The target is a PIN domain-containing protein.

Target sequence: MSDELILIDSNLLTYVFDEGEPEKRKICNELVADCWKRKRDIAVSVQNLSEFYVVVTKKISNPIPTKVAKDFIEHIIDFKGWHVLNYNAQTIKSAIGISTKHGIHYWDALLAANMKENNVFSIYTENEKDFKKIPWLKTINPWFL

Starting binder sequence: MKELRKLLKEFKKEIKKNSRRGQYYFAFLIAFEAFVFDDKDPDEEEIKRYEKLLRKLLKYLKQ

Predicted structure:
């Protein structure tokens, strides 16, 4: 109960490799280090990992080699402290409902639907505005911890 | 676990030799150090996975 599973949003994971954001990189490295240290388990969706791959290999100012990104993602998948959340066709139905009901961008709604069906109700994110529209979801902005 | 500690020591050394490339590998170093120094009851399968990955990353660094 007090150690509820918290999901890490894609862009926080990308900051781990973003040389252009040194302060955010430091904070995000500390967040993920808690998982590696077994201080707390962290959830991440397959959607998060997919977005992470594209961003760190193509969009950040100093992209990392694809082989490095692949190895990091595989390490997350294989580590028992990282809970990788999968989704399916039923999740899409739920996401559409969330998106239309709350006026939320579809991709955020899909992530929320994925979280809900896995009983994950908290998210680390800097994108509070969109996620706060979902009443059962707790948002935690790491810049203000 | 003896072999993993030996590999980690070499990994830290190689990262310092090439500080520009070391930026890619810092996130892995955090994970490896957490496992080696903070995991009190490591699973044998996990140890083997870490060793395999660390050997792979050392090859990248030495290229």
């Amino acid at each position: 109960m007090s150690d509820e599973l918290i999901l890490i949003d894609s862009n926080l994971l990308t900051y781990v490799f973003d040389e252009g954001e040194p302060e955010k990189r430091k904070i995000c490295n500390e967040l993920v280090a808690d998982c590696w240290k077994r201080k707390r388990d962290i959830a991440v969706s397959v959607q998060n990992l997919s977005e992470f791959y594209v961003v760190v290999t193509k969009k950040i100012s100093n992209p990392i080699p694809t082989k490095v990104a692949k190895d990091f993602i595989e390490h997350i998948i294989d580590f028992k402290g990282w809970h990788v959340l999968n989704y399916n066709a039923q999740t899409i139905k739920s996401a559409i409902g969330i998106s239309t009901k709350h006026g939320i961008h579809y991709w955020d709604a899909l992530l929320a639907a994925n979280m809900k069906e896995n009983n994950v109700f908290s998210i680390y994110t800097e994108n509070e505005k969109d996620f706060k529209k979902i009443p059962w979801l707790k948002t935690i902005n790491p810049w203000f911890l | 676990m003896k072999e993993l500690r030996k590999l980690l020591k070499e990994f830290k050394k190689e990262i310092k030799k090439n500080s520009r490339r070391g930026q890619y590998y810092f996130a892995f170093l955090i994970a490896f150090e957490a496992f080696v120094f903070d995991d009190k009851d490591p699973d044998e399968e996990e140890i083997k996975r870490y060793e395999k990955l660390l050997r792979k990353l050392l090859k990248y660094l030495k290229q």

All structures and effects on binding described here are computed predictions, presumably reasonable estimates but not measurements.

## Candidate 1

Ala27→Gln and Ala34→Leu, both in the binder's second helix, are together predicted to be deleterious relative to the starting design, the first baseline. Ala27 sits against the target's Phe17 and Phe72, and Ala34 against its Trp36 and Lys37. Larger side chains may crowd these sites, but the mutant has no reliably modelled placement to inspect.

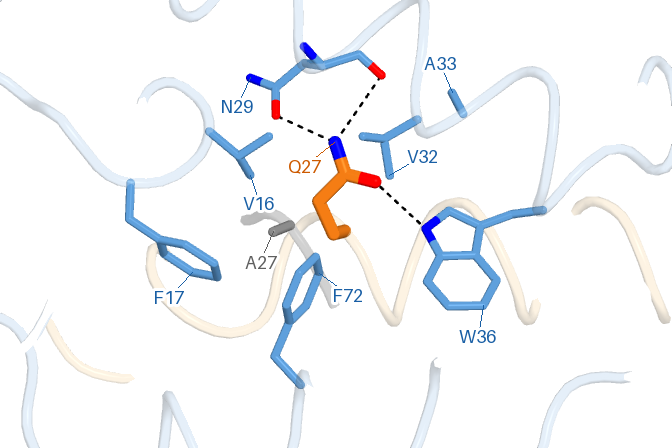
Ala27→Gln near target Phe17, Trp36 and Phe72, with the old side chain gray, the new one orange and target residues blue. In every panel, a dashed line is a polar contact in that particular model; the text goes by what most predictions agree on, which may be fewer bonds.

## Candidate 2

The prediction for Phe28→His with Leu53→Pro is deleterious. In the baseline, Phe28 of helix 2 lies against target Val68, Asp71 and Phe72, while Leu53 of helix 3 meets target Asp71 and His75. Histidine is more polar than phenylalanine, and proline can disrupt a helix. Either could explain why the bound arrangement becomes uncertain.

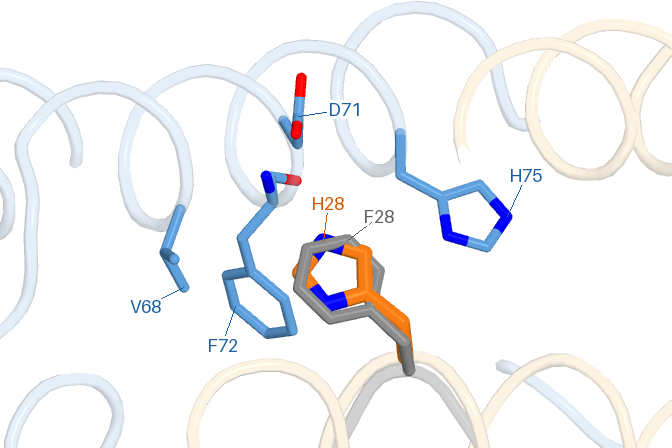
Phe28→His beside target Val68, Asp71, Phe72 and His75.

## Candidate 3

Combining Ala34→Gly and Glu46→Val is predicted to be strongly deleterious. Glycine removes the methyl group facing target Trp36 and Lys37, and valine cannot make the salt bridge that Glu46, in helix 3, forms with target Lys80. Both also favor helices less than the originals. No dependable complex emerges, so these explanations remain tentative.

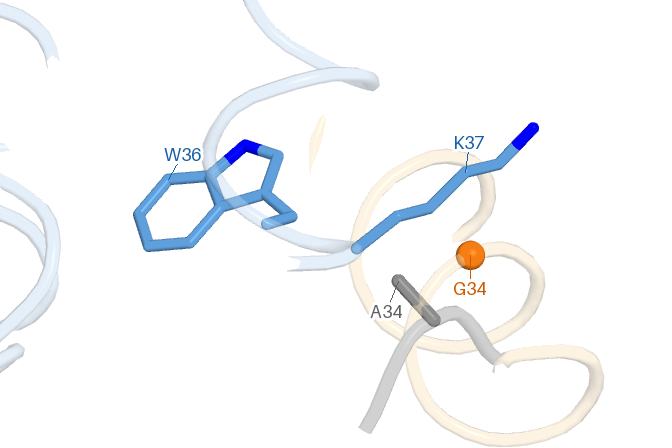
Ala34→Gly beside target Trp36 and Lys37.

## Candidate 4

On its own, Phe28→Ile is predicted to be strongly deleterious. The model can no longer position the binder with confidence. Since isoleucine is also hydrophobic, the surface around target Val68 and Phe72 probably needs the reach and flat shape of the phenyl ring.

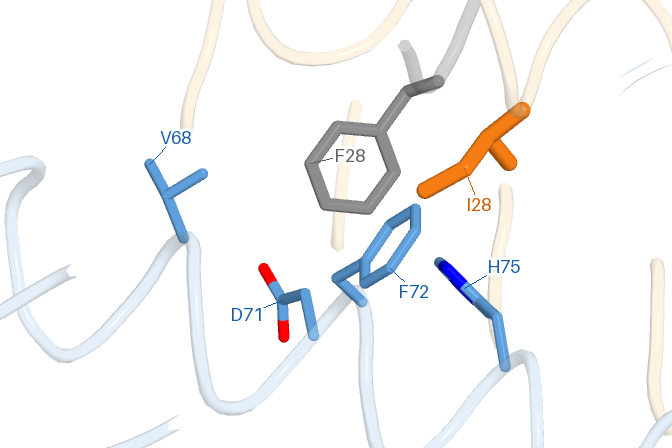
Phe28→Ile beside target Val68, Asp71, Phe72 and His75.

## Candidate 5

Arg49→Leu and Tyr50→Phe, neighbors in helix 3, are predicted to be beneficial and become part of the baseline. Leu49 gives up arginine's hydrogen bond to the backbone of target Asp78 but still rests on that residue, now reaching His75 and Phe79 too. Phe50 retains tyrosine's contacts with target His75 and Phe79 and adds Trp36. The binder's Phe35 also meets target Phe79. This aromatic patch seems to prefer nonpolar partners, though neither mutation can be credited alone.

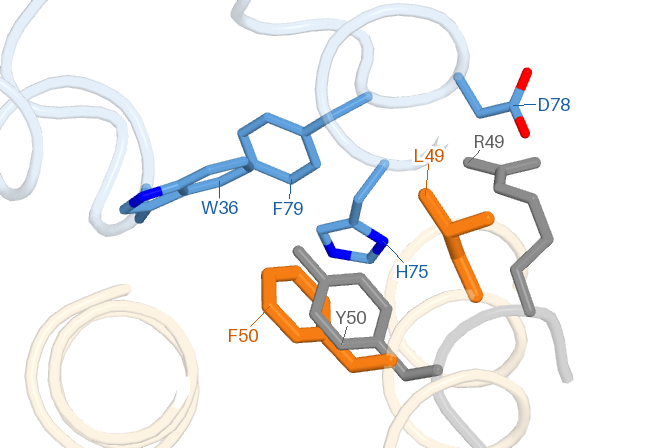
Arg49→Leu and Tyr50→Phe against target Trp36, His75, Asp78 and Phe79.

## Candidate 6

Pairing Gln23→Lys with Phe28→Ile gives a deleterious prediction. Gln23, in helix 2, contacts target Glu19 and hydrogen-bonds to Arg25, whereas lysine only grazes Glu19 and loses those bonds. Ile28 keeps target Phe72 but lets go of Phe17, Val68 and Asp71, consistent with a side chain too short for its site.

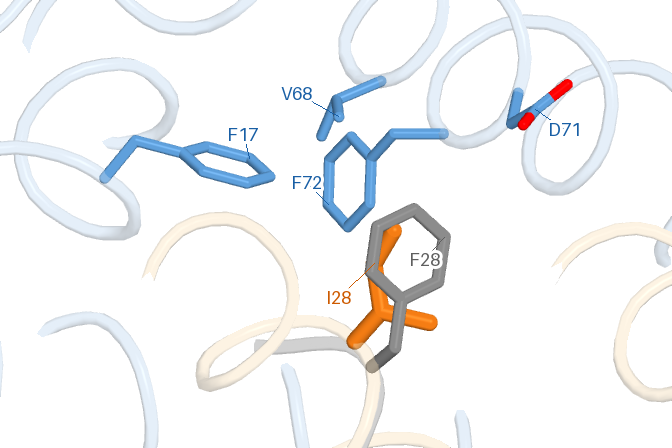
Phe28→Ile among target Phe17, Val68, Asp71 and Phe72.

## Candidate 7

Ala31→Leu with Asp43→Leu is expected to be deleterious. In helix 2, Leu31 preserves alanine's contact with target Trp36 and extends to His75. In the binder's loop between helices 2 and 3, Leu43 forfeits aspartate's salt bridge to target Lys80. Losing that charge pair may outweigh the added packing, or Leu31 may itself fit awkwardly.

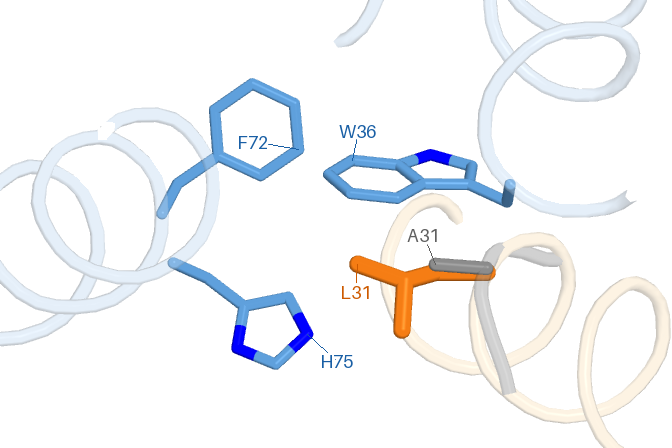
Ala31→Leu near target Trp36, Phe72 and His75.

## Candidate 8

A strongly deleterious effect is predicted for Phe35→Leu with Phe50→Ile. At the end of helix 2, residue 35 leaves target Phe79 for Arg38. Ile50 hardly reaches target His75 and loses Trp36 and Phe79 altogether. The smaller aliphatic groups apparently cannot fill the space that the rings occupy.

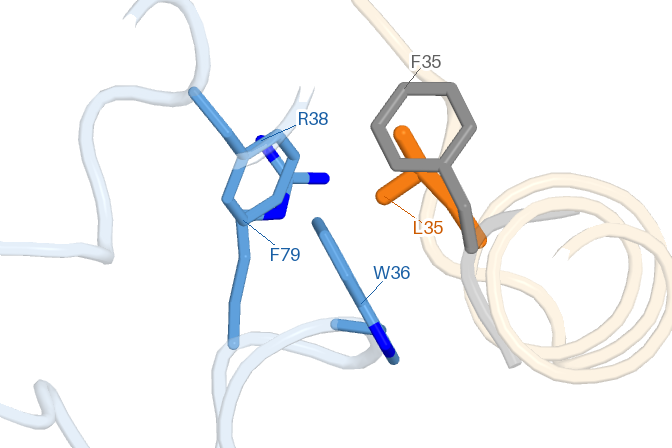
Phe35→Leu near target Trp36, Arg38 and Phe79.

## Candidate 9

Ala27→Pro is predicted to be beneficial, and the baseline adopts it. Proline keeps alanine's contact with target Phe17 and adds Val16. Elsewhere, the binder's Tyr25 gains a hydrogen bond to target Asp71 and its Asp38 a salt bridge to target Arg38, while its Gln23 loses contacts. Proline usually strains a helix, but here its compact nonpolar ring may fit the target well enough to compensate.

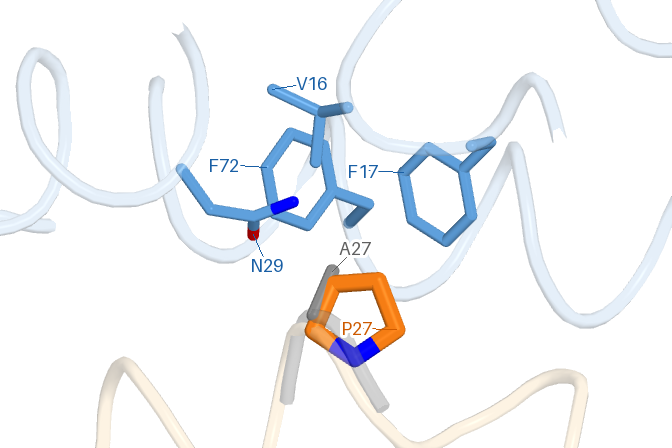
Ala27→Pro near target Val16, Phe17, Asn29 and Phe72.

## Candidate 10

Ala34→Asp and Asp43→Glu together are predicted to be strongly deleterious. Ala34 nestles against target Ala33, Trp36 and Lys37, where a carboxylate might be costly to shield from water. Glu43 retains the charge that pairs with target Lys80, making position 34 the likelier cause, although the modelled complex is too uncertain to confirm this.

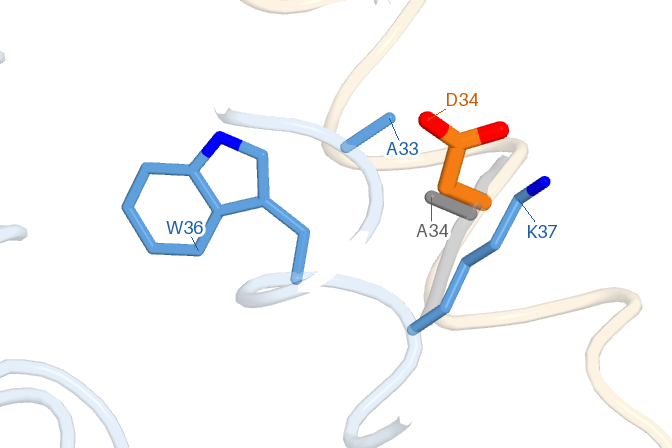
Ala34→Asp beside target Ala33, Trp36 and Lys37.

## Candidate 11

For Asp41→Glu with Leu49→His, the predicted effect is deleterious. Loop residue 41 loses its backbone hydrogen bond to target Arg38. His49 still touches target Asp78 but no longer His75 or Phe79. Arginine at this position also lacked those contacts, suggesting that a nonpolar side chain suits it better.

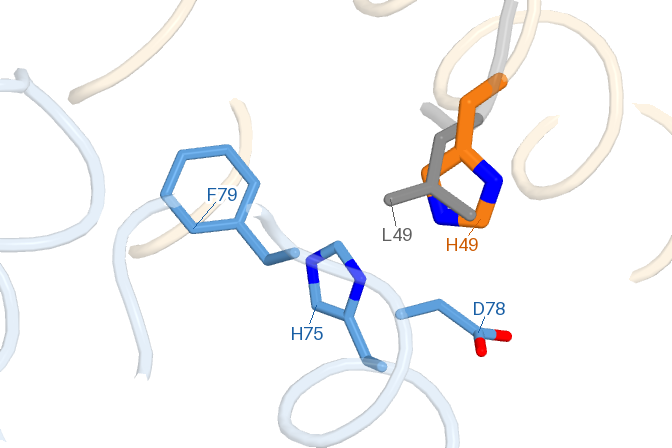
Leu49→His near target His75, Asp78 and Phe79.

## Candidate 12

Gln63→Glu is predicted to be neutral and is not retained. Neither version of the binder's last residue makes lasting contact with the target, so the added charge presumably faces solvent.

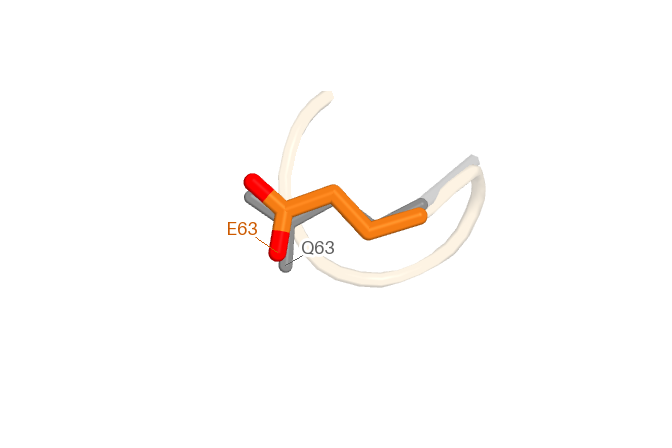
Gln63→Glu, with no target residue close enough to draw.

## Candidate 13

Pro42→Val with Tyr60→Leu comes out neutral in the prediction, leaving the baseline unchanged. Either residue at loop position 42 just brushes target Arg38. Leu60, late in helix 3, rests on target Lys67 as tyrosine does, so that contact does not seem to require an aromatic ring.

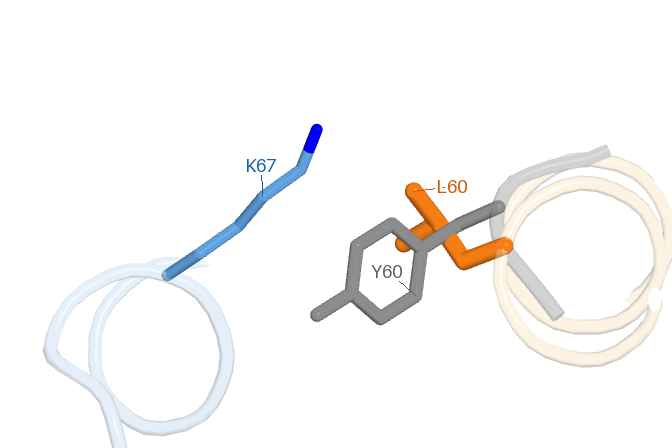
Tyr60→Leu beside target Lys67.

## Candidate 14

The computed effect of Glu14→Leu is neutral, and the baseline stands. This helix 1 position has no persistent target contact in either form. Some contacts shift around target Arg38 and Lys80, with no evident net consequence.

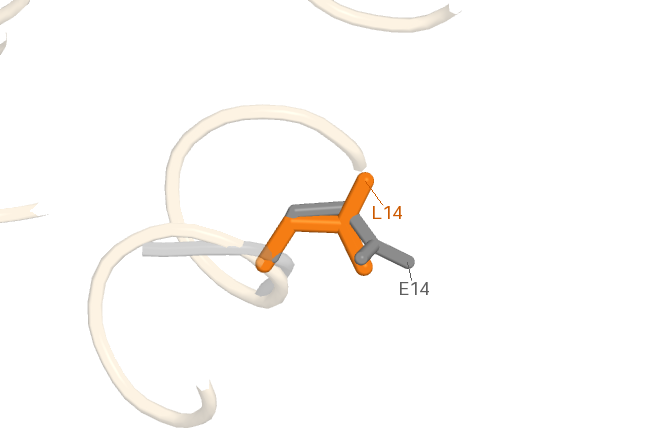
Glu14→Leu, with no target residue within drawing range.

## Candidate 15

Asp38→Gly and Lys40→Pro, both in the binder's loop after helix 2, are predicted to be beneficial and enter the baseline. Asp38's salt bridge to target Arg38 and its contact with target Lys37 disappear, as does Lys40's packing on that arginine. Instead, the backbones of binder Gly38, Pro40 and Phe35 hydrogen-bond to target Arg38, and binder Pro42 settles against it. Glycine permits unusual backbone angles and proline restricts motion, so together they may shape the loop around the arginine.

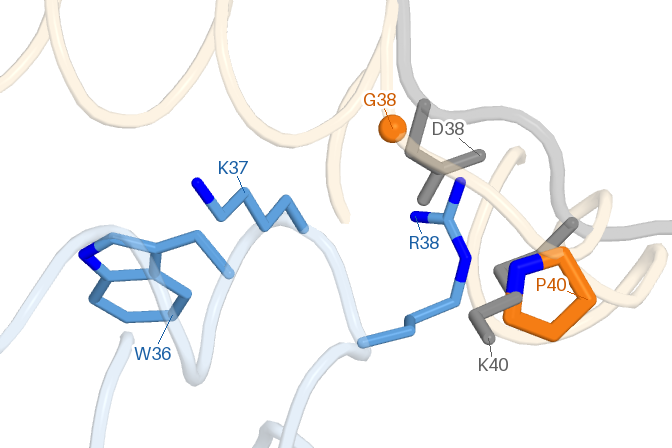
Asp38→Gly and Lys40→Pro near target Trp36, Lys37 and Arg38.

## Candidate 16

Ala34→Asp with Asp39→Val is predicted to be strongly deleterious. Asp34 adds target Trp36 to alanine's contacts, and loop residue Val39 lies more closely against target Lys37 and Arg38 than aspartate does. However, the binder's Phe35 loses both its hydrogen bond and its packing with target Arg38. The added contacts may come at the price of a partly buried charge and a disturbed loop.

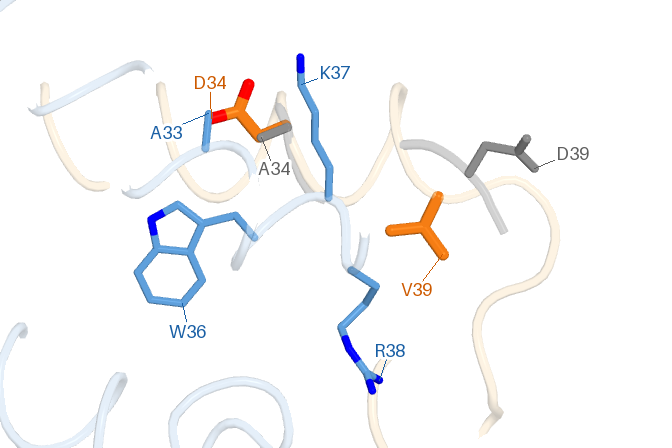
Ala34→Asp and Asp39→Val near target Ala33, Trp36, Lys37 and Arg38.

## Candidate 17

A neutral outcome is predicted for Arg5→Lys, which is not carried forward. The mutation conserves the charge at a helix 1 position that does not engage the target.

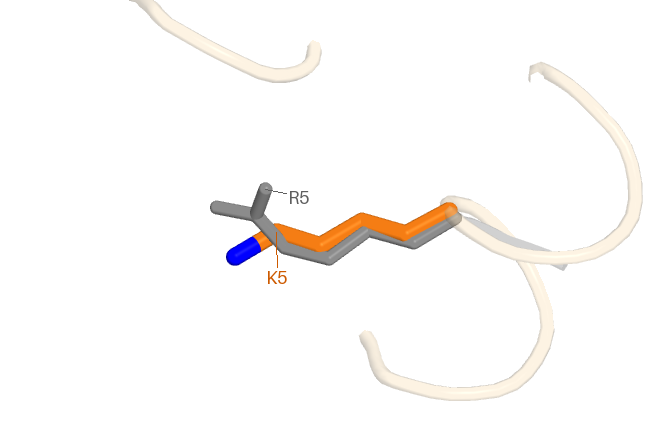
Arg5→Lys, with no target residue near enough to show.

## Candidate 18

Together, Phe28→Ile and Ala34→Asp are predicted to be strongly deleterious. Ile28 still meets target Asp71 and Phe72 but loses Phe17. Asp34 keeps alanine's neighbors, target Ala33 and Lys37, with no salt bridge to the lysine that might offset burying its charge. The binder's Leu49 also parts from target His75. Both mutations appear in earlier deleterious candidates, and both may contribute here.

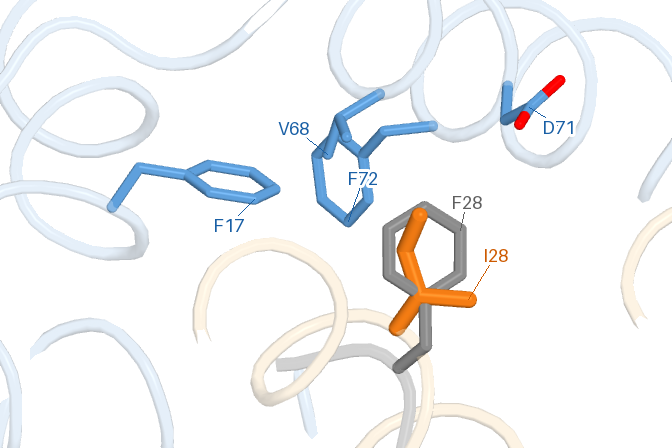
Phe28→Ile among target Phe17, Val68, Asp71 and Phe72.

## What the predictions favor

The best design is candidate 15, which carries Ala27→Pro, Asp38→Gly, Lys40→Pro, Arg49→Leu and Tyr50→Phe. It is predicted to be far better than the starting design, and its interface is modelled with confidence.

Final binder sequence: MKELRKLLKEFKKEIKKNSRRGQYYFPFLIAFEAFVFGDPDPDEEEIKLFEKLLRKLLKYLKQ

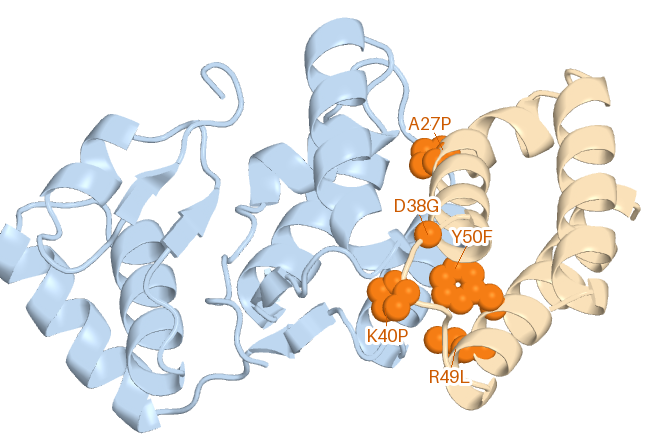
The final complex, with the target pale blue, the binder pale orange and the side chains that differ from the start as orange spheres.

The predictions favor nonpolar packing from binder helices 2 and 3 onto the target's aromatic patches. Around target Val16, Phe17 and Phe72, they favor compact Pro27 and the ring of Phe28. Around target Trp36, His75 and Phe79, they favor aromatic Phe35 and Phe50 with aliphatic Leu49. Binder positions 31 and 34 appear best left as alanine, although their replacements were only tried alongside other mutations.

Polar contacts border this core. Target Arg38 seems best served by backbone hydrogen bonds from a loop containing Gly38 and Pro40, and target Lys80 by an acidic partner such as binder Asp43. The final model also pairs binder Arg20 with target Glu19, and binder Lys56 with target Asp71 and Glu74, though neither position was varied. Binder positions 5, 14, 42, 60 and 63 tolerate the mutations tried.

The predictions argue against replacing the interface phenylalanines with smaller aliphatic residues, most clearly at binder position 28. Less directly, they discourage aspartate at position 34, polar side chains at position 49 and removal of the acidic groups facing target Lys80.